# Reshaping a minibinder against a phage tail assembly protein

The starting design is an 86-residue helical minibinder, and its target is a phage tail assembly protein from Psychromonas, possibly a single domain of it.

Target: MVNKITKKVELIKPIDVEEGEPIKSVELREPRAGEMRGLSFTNIMQLDVDTMTVLIPRISDLTERQMLNLSPVNMTPLFTGVVGFFVHIDSPSE

Starting design: SPEDELSPEEEAELESYKREVDRYLDEVEKKLPRIAREIREALRYLERRASPRNAYNLYFFVVKVFEKFGSGEENLKVLLKTLRDI

Co-folded model of the target and the binder:
């Protein structure tokens, strides 16, 4: 079963790369149990920087290096984008 | 569903989070009334459709966004987009 739940997050400040155009947006994939390993739901919901630095490279093309150098202004779109996967609003139950 | 029900403590926390969000949005409204209104509307839409558990998680999230990132216009636009994408 292939799940294509992703979202595109626009960065406030493009991330420079050694080759090519700066990164202006990031595709985030819905986290699954594997990407959540070792992480806590509470820390994700609290927008914990250490937790997001581990999680986001697991669900995107951003590297851990890029997360460690992330401009603070880009934390808002990236972290809220991640949490949006966890705030699920159902239609009527069942 | 029993797992969707909130404990009395969680119900009190949810009401506290709603008051905090309202307080933040009252301050936002002083300078940016349109985005404050749009965020309130998005929250009401989501809350009407949410289980108690999901409403709790929603308001907890919004409080943390305000606490962590503040109420600057760019951050509010990101919050609004996130709420609409849910």
């Amino acid at each position: 079963m292939v799940n294509k739940i992703t979202k595109k997050v626009e960065l406030i400040k493009p991330i420079d790369v050694e080759e090519g155009e700066p990164i202006k947006s990031v595709e985030l994939r819905e986290p699954r149990a594997g990407e959540m390993r070792g992480l806590s739901f509470t820390n994700i919901m609290q927008l914990d920087v250490d937790t997001m630095t581990v999680l986001i490279p697991r669900i995107s093309d951003l590297t851990e290096r890029q997360m460690l150098n992330l401009s603070p202004v880009n934390m808002t779109p990236l972290f809220t984008g991640v949490v949006g996967f966890f705030v699920h609003i159902d239609s009527p139950s069942e | 569903s029993p797992e969707d029900e909130l404990s009395p403590e969680e119900e009190a926390e949810l009401e506290s989070y709603k008051r905090e969000v309202d307080r933040y949005l009252d301050e936002v409204e002083k300078k940016l009334p349109r985005i404050a209104r749009e965020i309130r509307e998005a929250l009401r839409y989501l809350e009407r459709r949410a289980s108690p558990r999901n409403a709790y998680n929603l308001y907890f999230f919004v409080v943390k966004v305000f606490e962590k990132f503040g109420s600057g216009e760019e951050n509010l636009k990101v919050l609004l987009k996130t709420l609409r994408d849910i």

The binder's third helix lays Leu58, Phe60, Phe61, Lys64, Lys68 and Phe69 across a largely hydrophobic target surface that includes Met45, Leu47, Phe79, Val83 and Val87. Its fourth helix runs past target Thr76 and Thr80, hydrogen bonding to them through Asn75 and Thr82. Binder Leu46, Asn54 and Ile86 meet the loop near the target's C-terminus.

All structures and binding effects here are computed predictions, not experimental results. Each trial changes the binder and is compared with the working design, the best one so far.

## Trial 1: Tyrosine in place of Ile86

The binder's last residue, Ile86, rests against target Val87 and Ile89. Tyrosine in its place is predicted to be severely damaging. The model cannot place this variant with confidence, so no new contacts can be read. The ring may be too bulky here. Isoleucine stays.

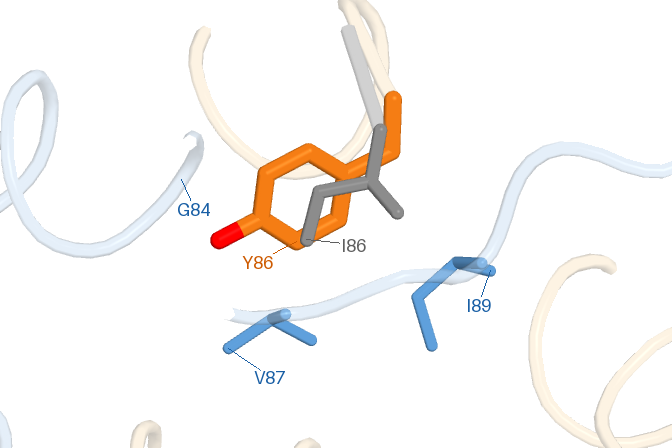
Tyrosine in place of Ile86 near target Val87 and Ile89, with the old side chain gray, the new one orange and target residues blue. Throughout, dashed lines are the polar contacts of just the one model drawn; the text counts only contacts that most of the models share.

## Trial 2: Glutamine in place of Phe69

Phe69, on the third helix, nestles among target Leu47, Met75, Thr76 and Phe79. With glutamine there, the modelled interface deteriorates. Gln69 hydrogen bonds to the side chain and backbone of target Thr76 but leaves the other partners. Polar bonds apparently cannot repay the lost hydrophobic burial, and phenylalanine remains.

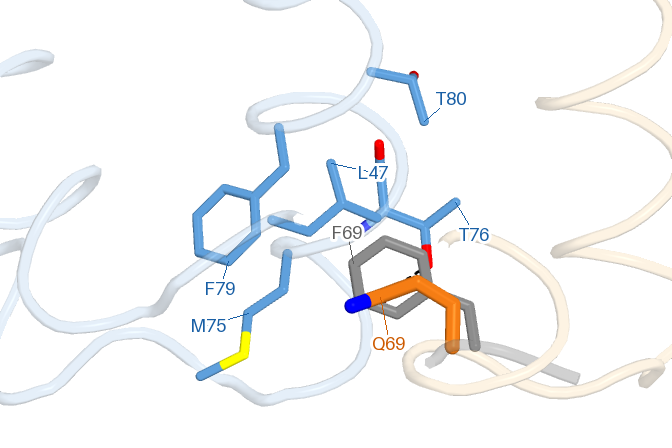
Glutamine in place of Phe69, with target Leu47, Met75, Thr76 and Phe79.

## Trial 3: Alanine in place of Leu58, leucine in place of Phe61

Midway along the third helix, Leu58 touches target Val87, while Phe61 covers target Thr80 and Val83. The pair of changes is predicted to impair binding. Ala58 makes no lasting contact, and Leu61 keeps target Val83 but trades Thr80 for Leu47. Both side chains shrink, so either could loosen the fit. Neither is kept.

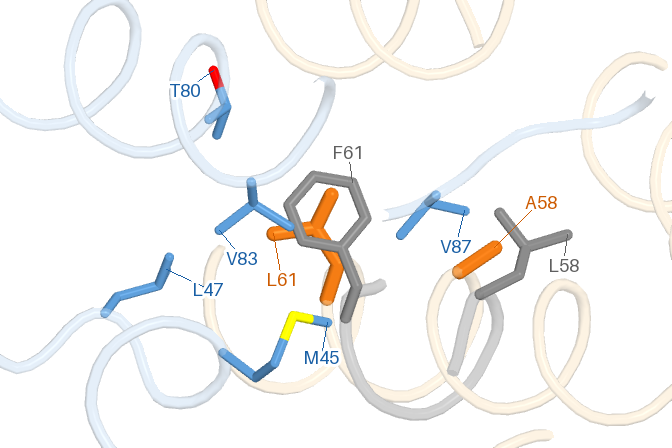
Alanine in place of Leu58 and leucine in place of Phe61, with target Leu47, Thr80, Val83 and Val87.

## Trial 4: Phenylalanine in place of Asn57, alanine in place of Phe60

On the same helix, Asn57 only grazes target Phe41, Met45 and Val87, and Phe60 lies against target Met45 and Gln46. The predicted effect is strongly negative, and both changes are dropped. Phe57 settles against target Phe41 and Met45, but Ala60 falls short of the surface and binder Leu58 loses its partner. Removing the ring at 60 is a plausible cause, though untested alone.

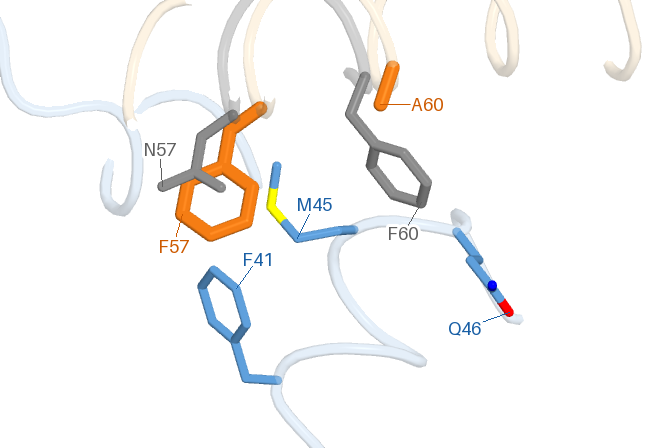
Phenylalanine in place of Asn57 and alanine in place of Phe60, with target Phe41, Met45 and Gln46.

## Trial 5: Isoleucine in place of Asn54 and Val78

Asn54, early in the third helix, hydrogen bonds to the backbone of target His88. Val78, on the fourth, touches target Thr76 and Pro77. The variant is superior by the score and becomes the working design. Ile54 exchanges the hydrogen bond for contact with target Ile89, while the longer Ile78 keeps valine's partners and adds target Ile12. Extra hydrophobic contact at either site could explain the gain.

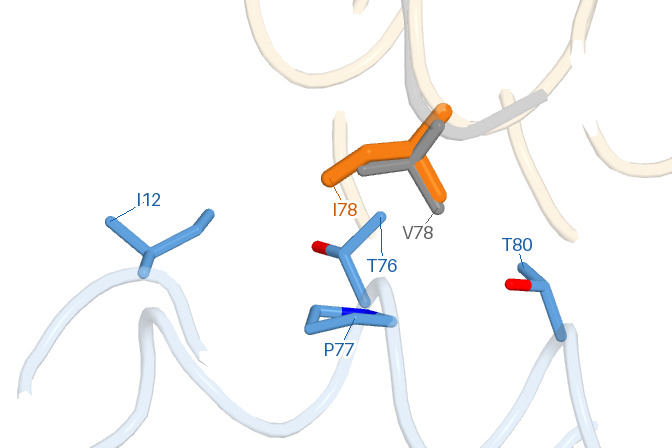
Isoleucine in place of Val78, with target Ile12, Thr76 and Pro77.

## Trial 6: Methionine in place of Ala50, asparagine in place of Ile54, tyrosine in place of Asn57

Ala50, in the loop before the third helix, brushes target Ile89, which Ile54 also contacts. Asn57 now touches target Phe41. Together the changes are predicted to improve binding, and all three enter the working design.

Met50 lies against target Ile89, and Tyr57 against target Phe41. The restored Asn54 bonds to the backbone of target His88 and to target Asp90, which also gains hydrogen bonds from binder Ser51 and the backbone of binder Arg49. This network may secure the target's loop, but no single change can claim the credit.

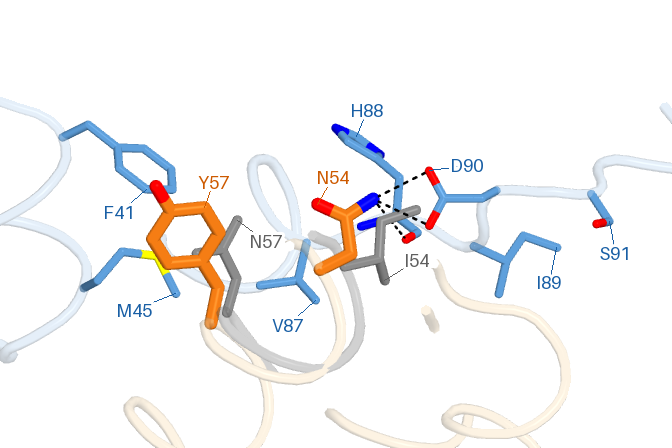
Asparagine in place of Ile54 and tyrosine in place of Asn57, with target Phe41, His88, Ile89 and Asp90.

## Trial 7: Valine in place of Met50

Met50 leans on target Ile89 from the binder's loop. Valine in its place proves far inferior by the score. It still touches that isoleucine, but the side chains of binder Ser51 and Asn54 lose their bonds to target Asp90. Branching close to the backbone may disturb the loop's geometry, so the unbranched methionine stays.

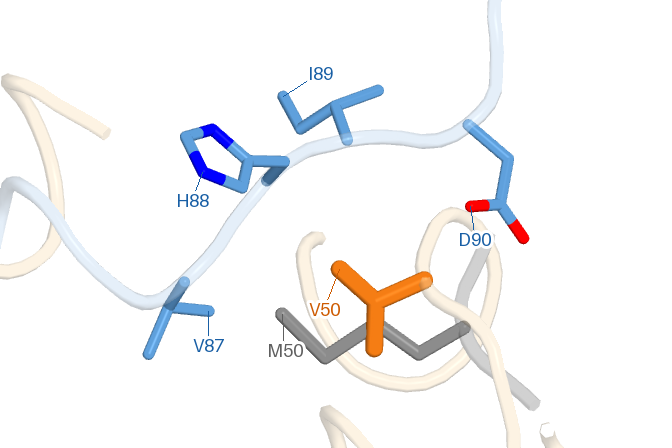
Valine in place of Met50, with target Ile89 and Asp90.

## Trial 8: Valine in place of Tyr57, phenylalanine in place of Lys68, glutamine in place of Phe69

Along the third helix, Tyr57 meets target Phe41, Lys68 meets target Leu47, and Phe69 fills the patch around target Met75 and Phe79. The modelled interface deteriorates sharply, and nothing is carried forward. Phe68 takes over much of that patch, but Gln69 holds only target Thr76 and Val57 hardly reaches the target. Glutamine at 69 was already unfavorable alone, and the other changes may add to the cost.

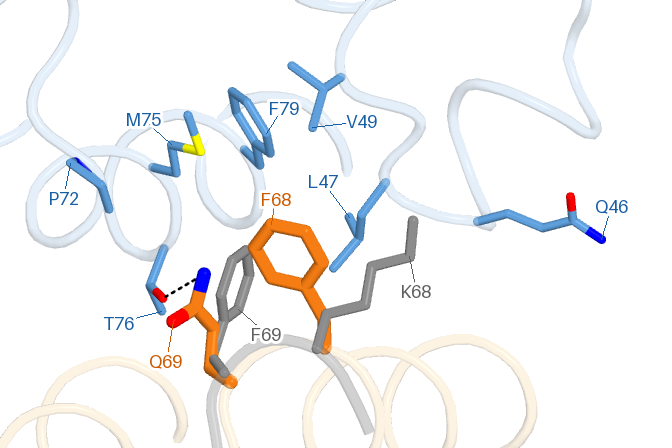
Phenylalanine in place of Lys68 and glutamine in place of Phe69, with target Leu47, Met75, Thr76 and Phe79.

## Trial 9: Tyrosine in place of Asn54, valine in place of Ile86

Asn54 bonds to target His88 and Asp90, while the terminal Ile86 now touches target Val87 and His88. This combination is predicted to impair binding greatly and is discarded. Val86 keeps isoleucine's partners. Tyr54 rests on the same residues but loses asparagine's hydrogen bonds, and binder Ser51 releases target Asp90. The broken network is the likelier cause.

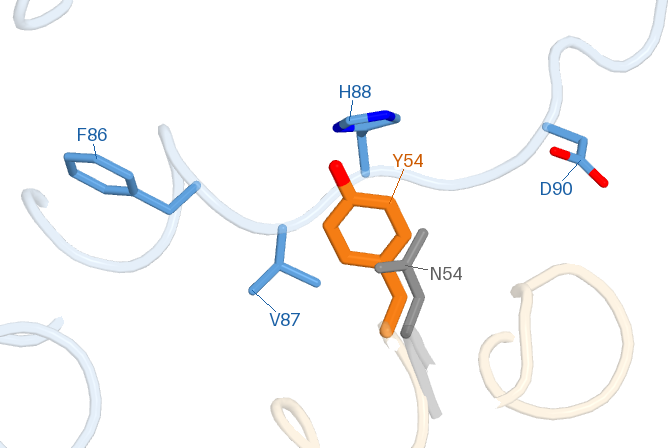
Tyrosine in place of Asn54, with target Val87, His88 and Asp90.

## Trial 10: Tyrosine in place of Asn54, phenylalanine in place of Glu74

The change at Asn54, partner of target His88 and Asp90, now accompanies one at Glu74, which touches target Ile12 from the fourth helix. The predicted effect is negative and large, so neither is adopted. Phe74 contacts target Ile12 while binder Ile78 loses it. With Tyr54, the bonds from positions 51 and 54 to target Asp90 again vanish, which casts suspicion on the shared tyrosine.

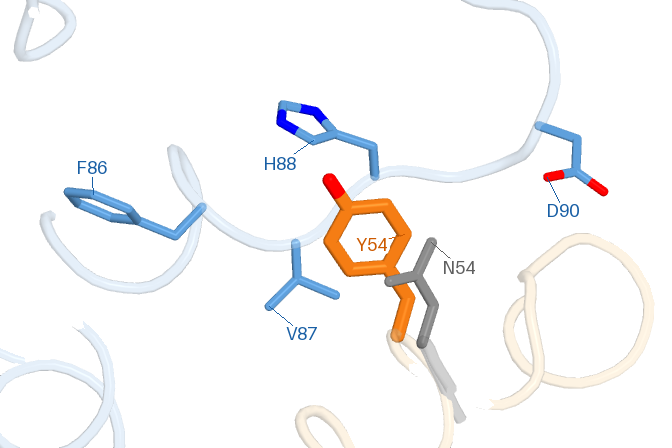
Tyrosine in place of Asn54, with target Phe86, Val87, His88 and Asp90.

## Trial 11: Tyrosine in place of Lys68

Lys68, late in the third helix, lies against target Leu47. Tyrosine here is predicted to be highly damaging. It touches the same leucine and nothing else shifts, so the contacts do not explain the result. Lysine is retained.

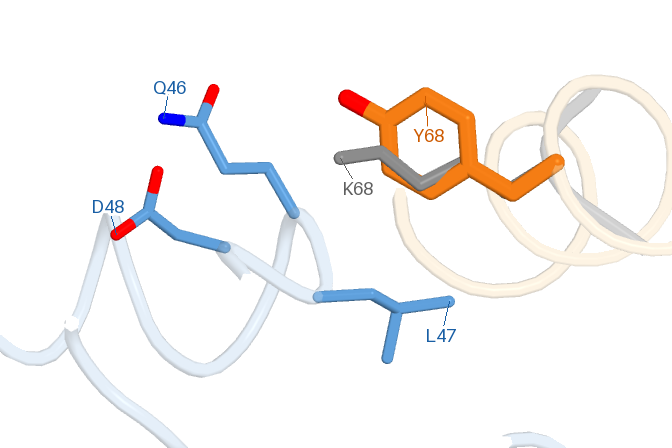
Tyrosine in place of Lys68, with target Gln46, Leu47 and Asp48.

## Trial 12: Methionine in place of Phe61, tyrosine in place of Lys64, phenylalanine in place of Asn75

Phe61 spans target Leu47, Thr80 and Val83, Lys64 touches target Gln46 and Leu47, and Asn75 bonds to target Thr76. The three changes are predicted to be tolerated, with no clear gain, and the working design stands. Met61 sits on target Val83 and Val87, Tyr64 hydrogen bonds to target Gln46, and Phe75 touches target Thr76 without bonding. Gains and losses may cancel.

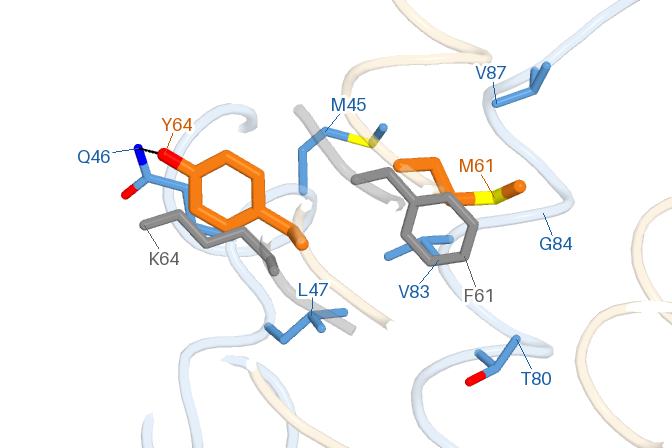
Methionine in place of Phe61 and tyrosine in place of Lys64, with target Gln46, Leu47, Val83 and Val87.

## Trial 13: Histidine in place of Val65

From the third helix, Val65 only skims target Leu47 and Thr80. Histidine leaves the score essentially level and is not adopted. Its ring reaches target Thr80, while binder Lys64 loses target Leu47. There seems to be room for a larger side chain here.

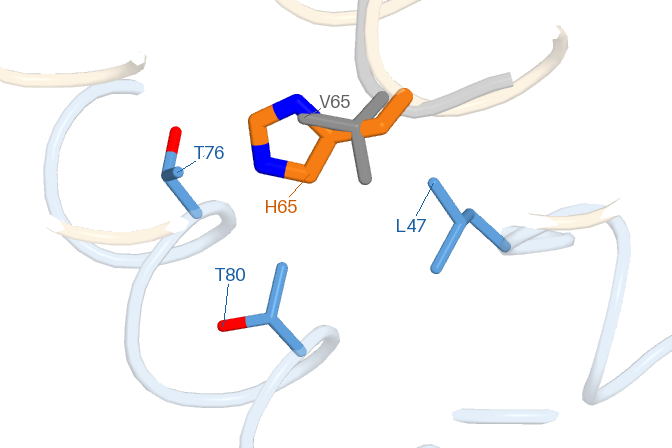
Histidine in place of Val65, with target Leu47, Thr76 and Thr80.

## Trial 14: Phenylalanine in place of Val65

The same valine, scarcely in contact with target Leu47 and Thr80, now becomes phenylalanine. The modelled interface improves, and Phe65 joins the working design. Its ring covers both target Thr76 and Thr80, although binder Lys64 again loses target Leu47. Larger and less polar than histidine, it probably fills the space better, and threonine methyl groups offer suitable hydrophobic partners.

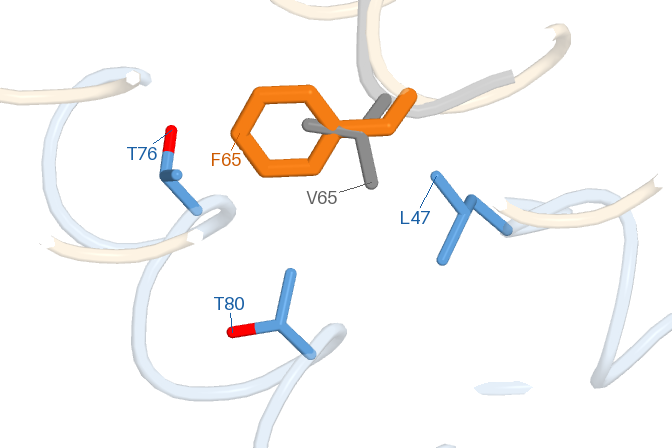
Phenylalanine in place of Val65, with target Leu47, Thr76 and Thr80.

## Trial 15: Isoleucine in place of Phe61, glutamate in place of Lys68

Phe61 bridges target Leu47, Thr80 and Val83, and Lys68 also touches that leucine. The variant is markedly inferior by the score and is set aside. Ile61 keeps only target Val83 and picks up Met45, while Glu68 preserves lysine's contact. Reduced coverage or the charge reversal could be responsible.

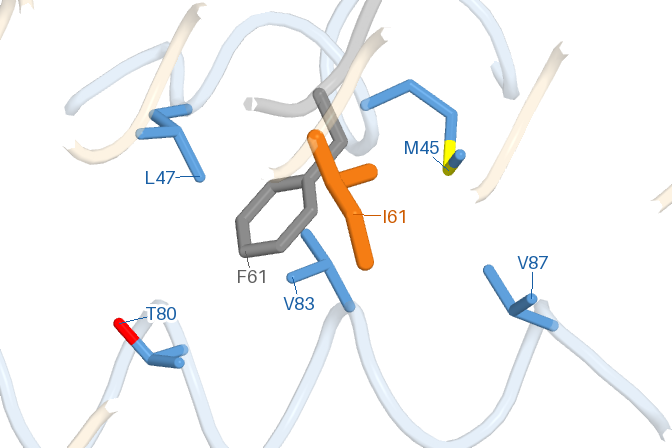
Isoleucine in place of Phe61, with target Met45, Leu47, Thr80 and Val83.

## Trial 16: Isoleucine in place of Met50, methionine in place of Lys68

Met50 now sits only loosely along target Val87 to Asp90, and Lys68 remains on target Leu47. The predicted effect is negative, so both stay. Ile50 contacts target Ile89 and Met68 adds target Phe79, but binder Asn54 loses its bond to target Asp90. This echoes the similarly branched valine at 50, although Met68 may contribute.

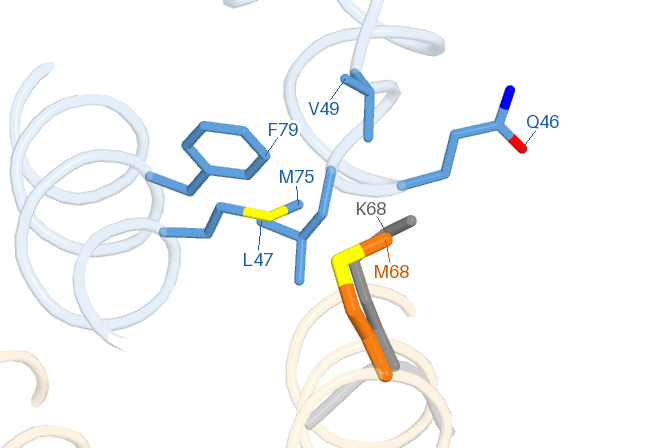
Methionine in place of Lys68, with target Leu47, Met75 and Phe79.

## Trial 17: Tryptophan in place of Phe60, aspartate in place of Phe69, glutamine in place of Glu74

Phe60 covers target Thr42, Met45 and Gln46, Phe69 occupies its hydrophobic patch, and Glu74 touches target Ile12. These changes are predicted to be very damaging, and none is kept. Trp60 loses target Met45 and Gln74 keeps its contact. Asp69 has no stable partner, and binder Asn75 loses its bond to target Thr76. A short, charged side chain facing a greasy patch is probably the main problem.

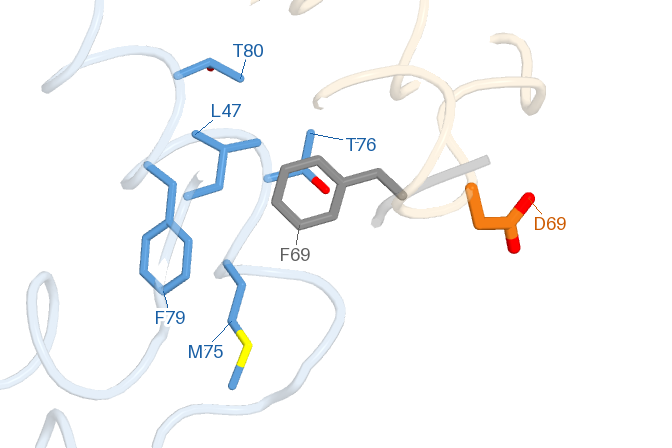
Aspartate in place of Phe69, with target Leu47, Met75, Thr76 and Phe79.

## Trial 18: Methionine in place of Phe61, asparagine in place of Lys68, glutamine in place of Asn75

Phe61 touches target Leu47, Thr80 and Val83, Lys68 shares the leucine, and Asn75 bonds to target Thr76. The set is predicted to impair binding and is left behind. Met61 retains only target Val83, Asn68 still meets target Leu47, and Gln75 loses the hydrogen bond. Since an earlier variant tolerated Met61 and the loss of that bond, the cost may depend on the accompanying changes.

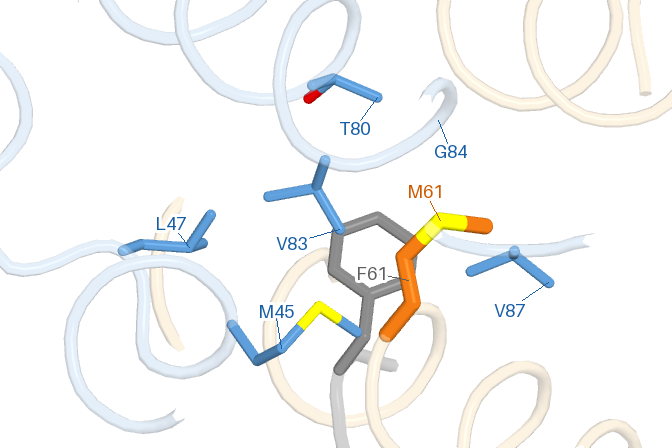
Methionine in place of Phe61, with target Leu47, Thr80 and Val83.

## The final design

The best design comes from trial 14 and carries Met50, Tyr57, Phe65 and Ile78. It is far superior to the start by the score, with a confidently predicted interface.

Final design: SPEDELSPEEEAELESYKREVDRYLDEVEKKLPRIAREIREALRYLERRMSPRNAYYLYFFVVKFFEKFGSGEENLKILLKTLRDI

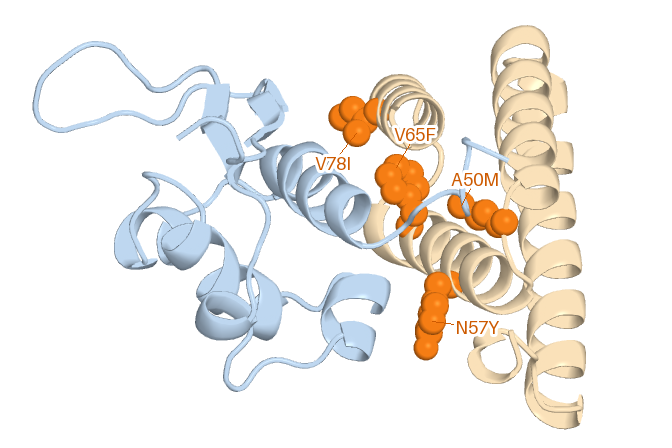
The final complex, with the target pale blue, the binder pale orange and side chains that differ from the start as orange spheres.

## What this target wants from a binder

The predictions favor an aromatic face on the binder's third helix. Phe69 fills the patch formed by target Leu47, Met75, Thr76 and Phe79, and Phe65 covers target Thr76 and Thr80. Phe60, Phe61 and Tyr57 extend the coverage toward target Met45, Val83 and Phe41, though none of these three was changed alone. On the fourth helix, Ile78 adds hydrophobic contact, while Asn75 and Thr82 supply hydrogen bonds to the target's threonines.

At the target's C-terminal loop, the predictions favor small polar partners, Ser51 and Asn54, for target Asp90 and the backbone of His88, with flexible methionine beside them at binder position 50.

They disfavor polar residues at binder position 69, valine and perhaps isoleucine at 50, and tyrosine at 68, 86 and probably 54. Lysine is the safest choice at 68, since every variant replacing it fares worse. Added bulk is best supported at 65, where a hydrophobic ring reaches target surface that valine left largely uncovered.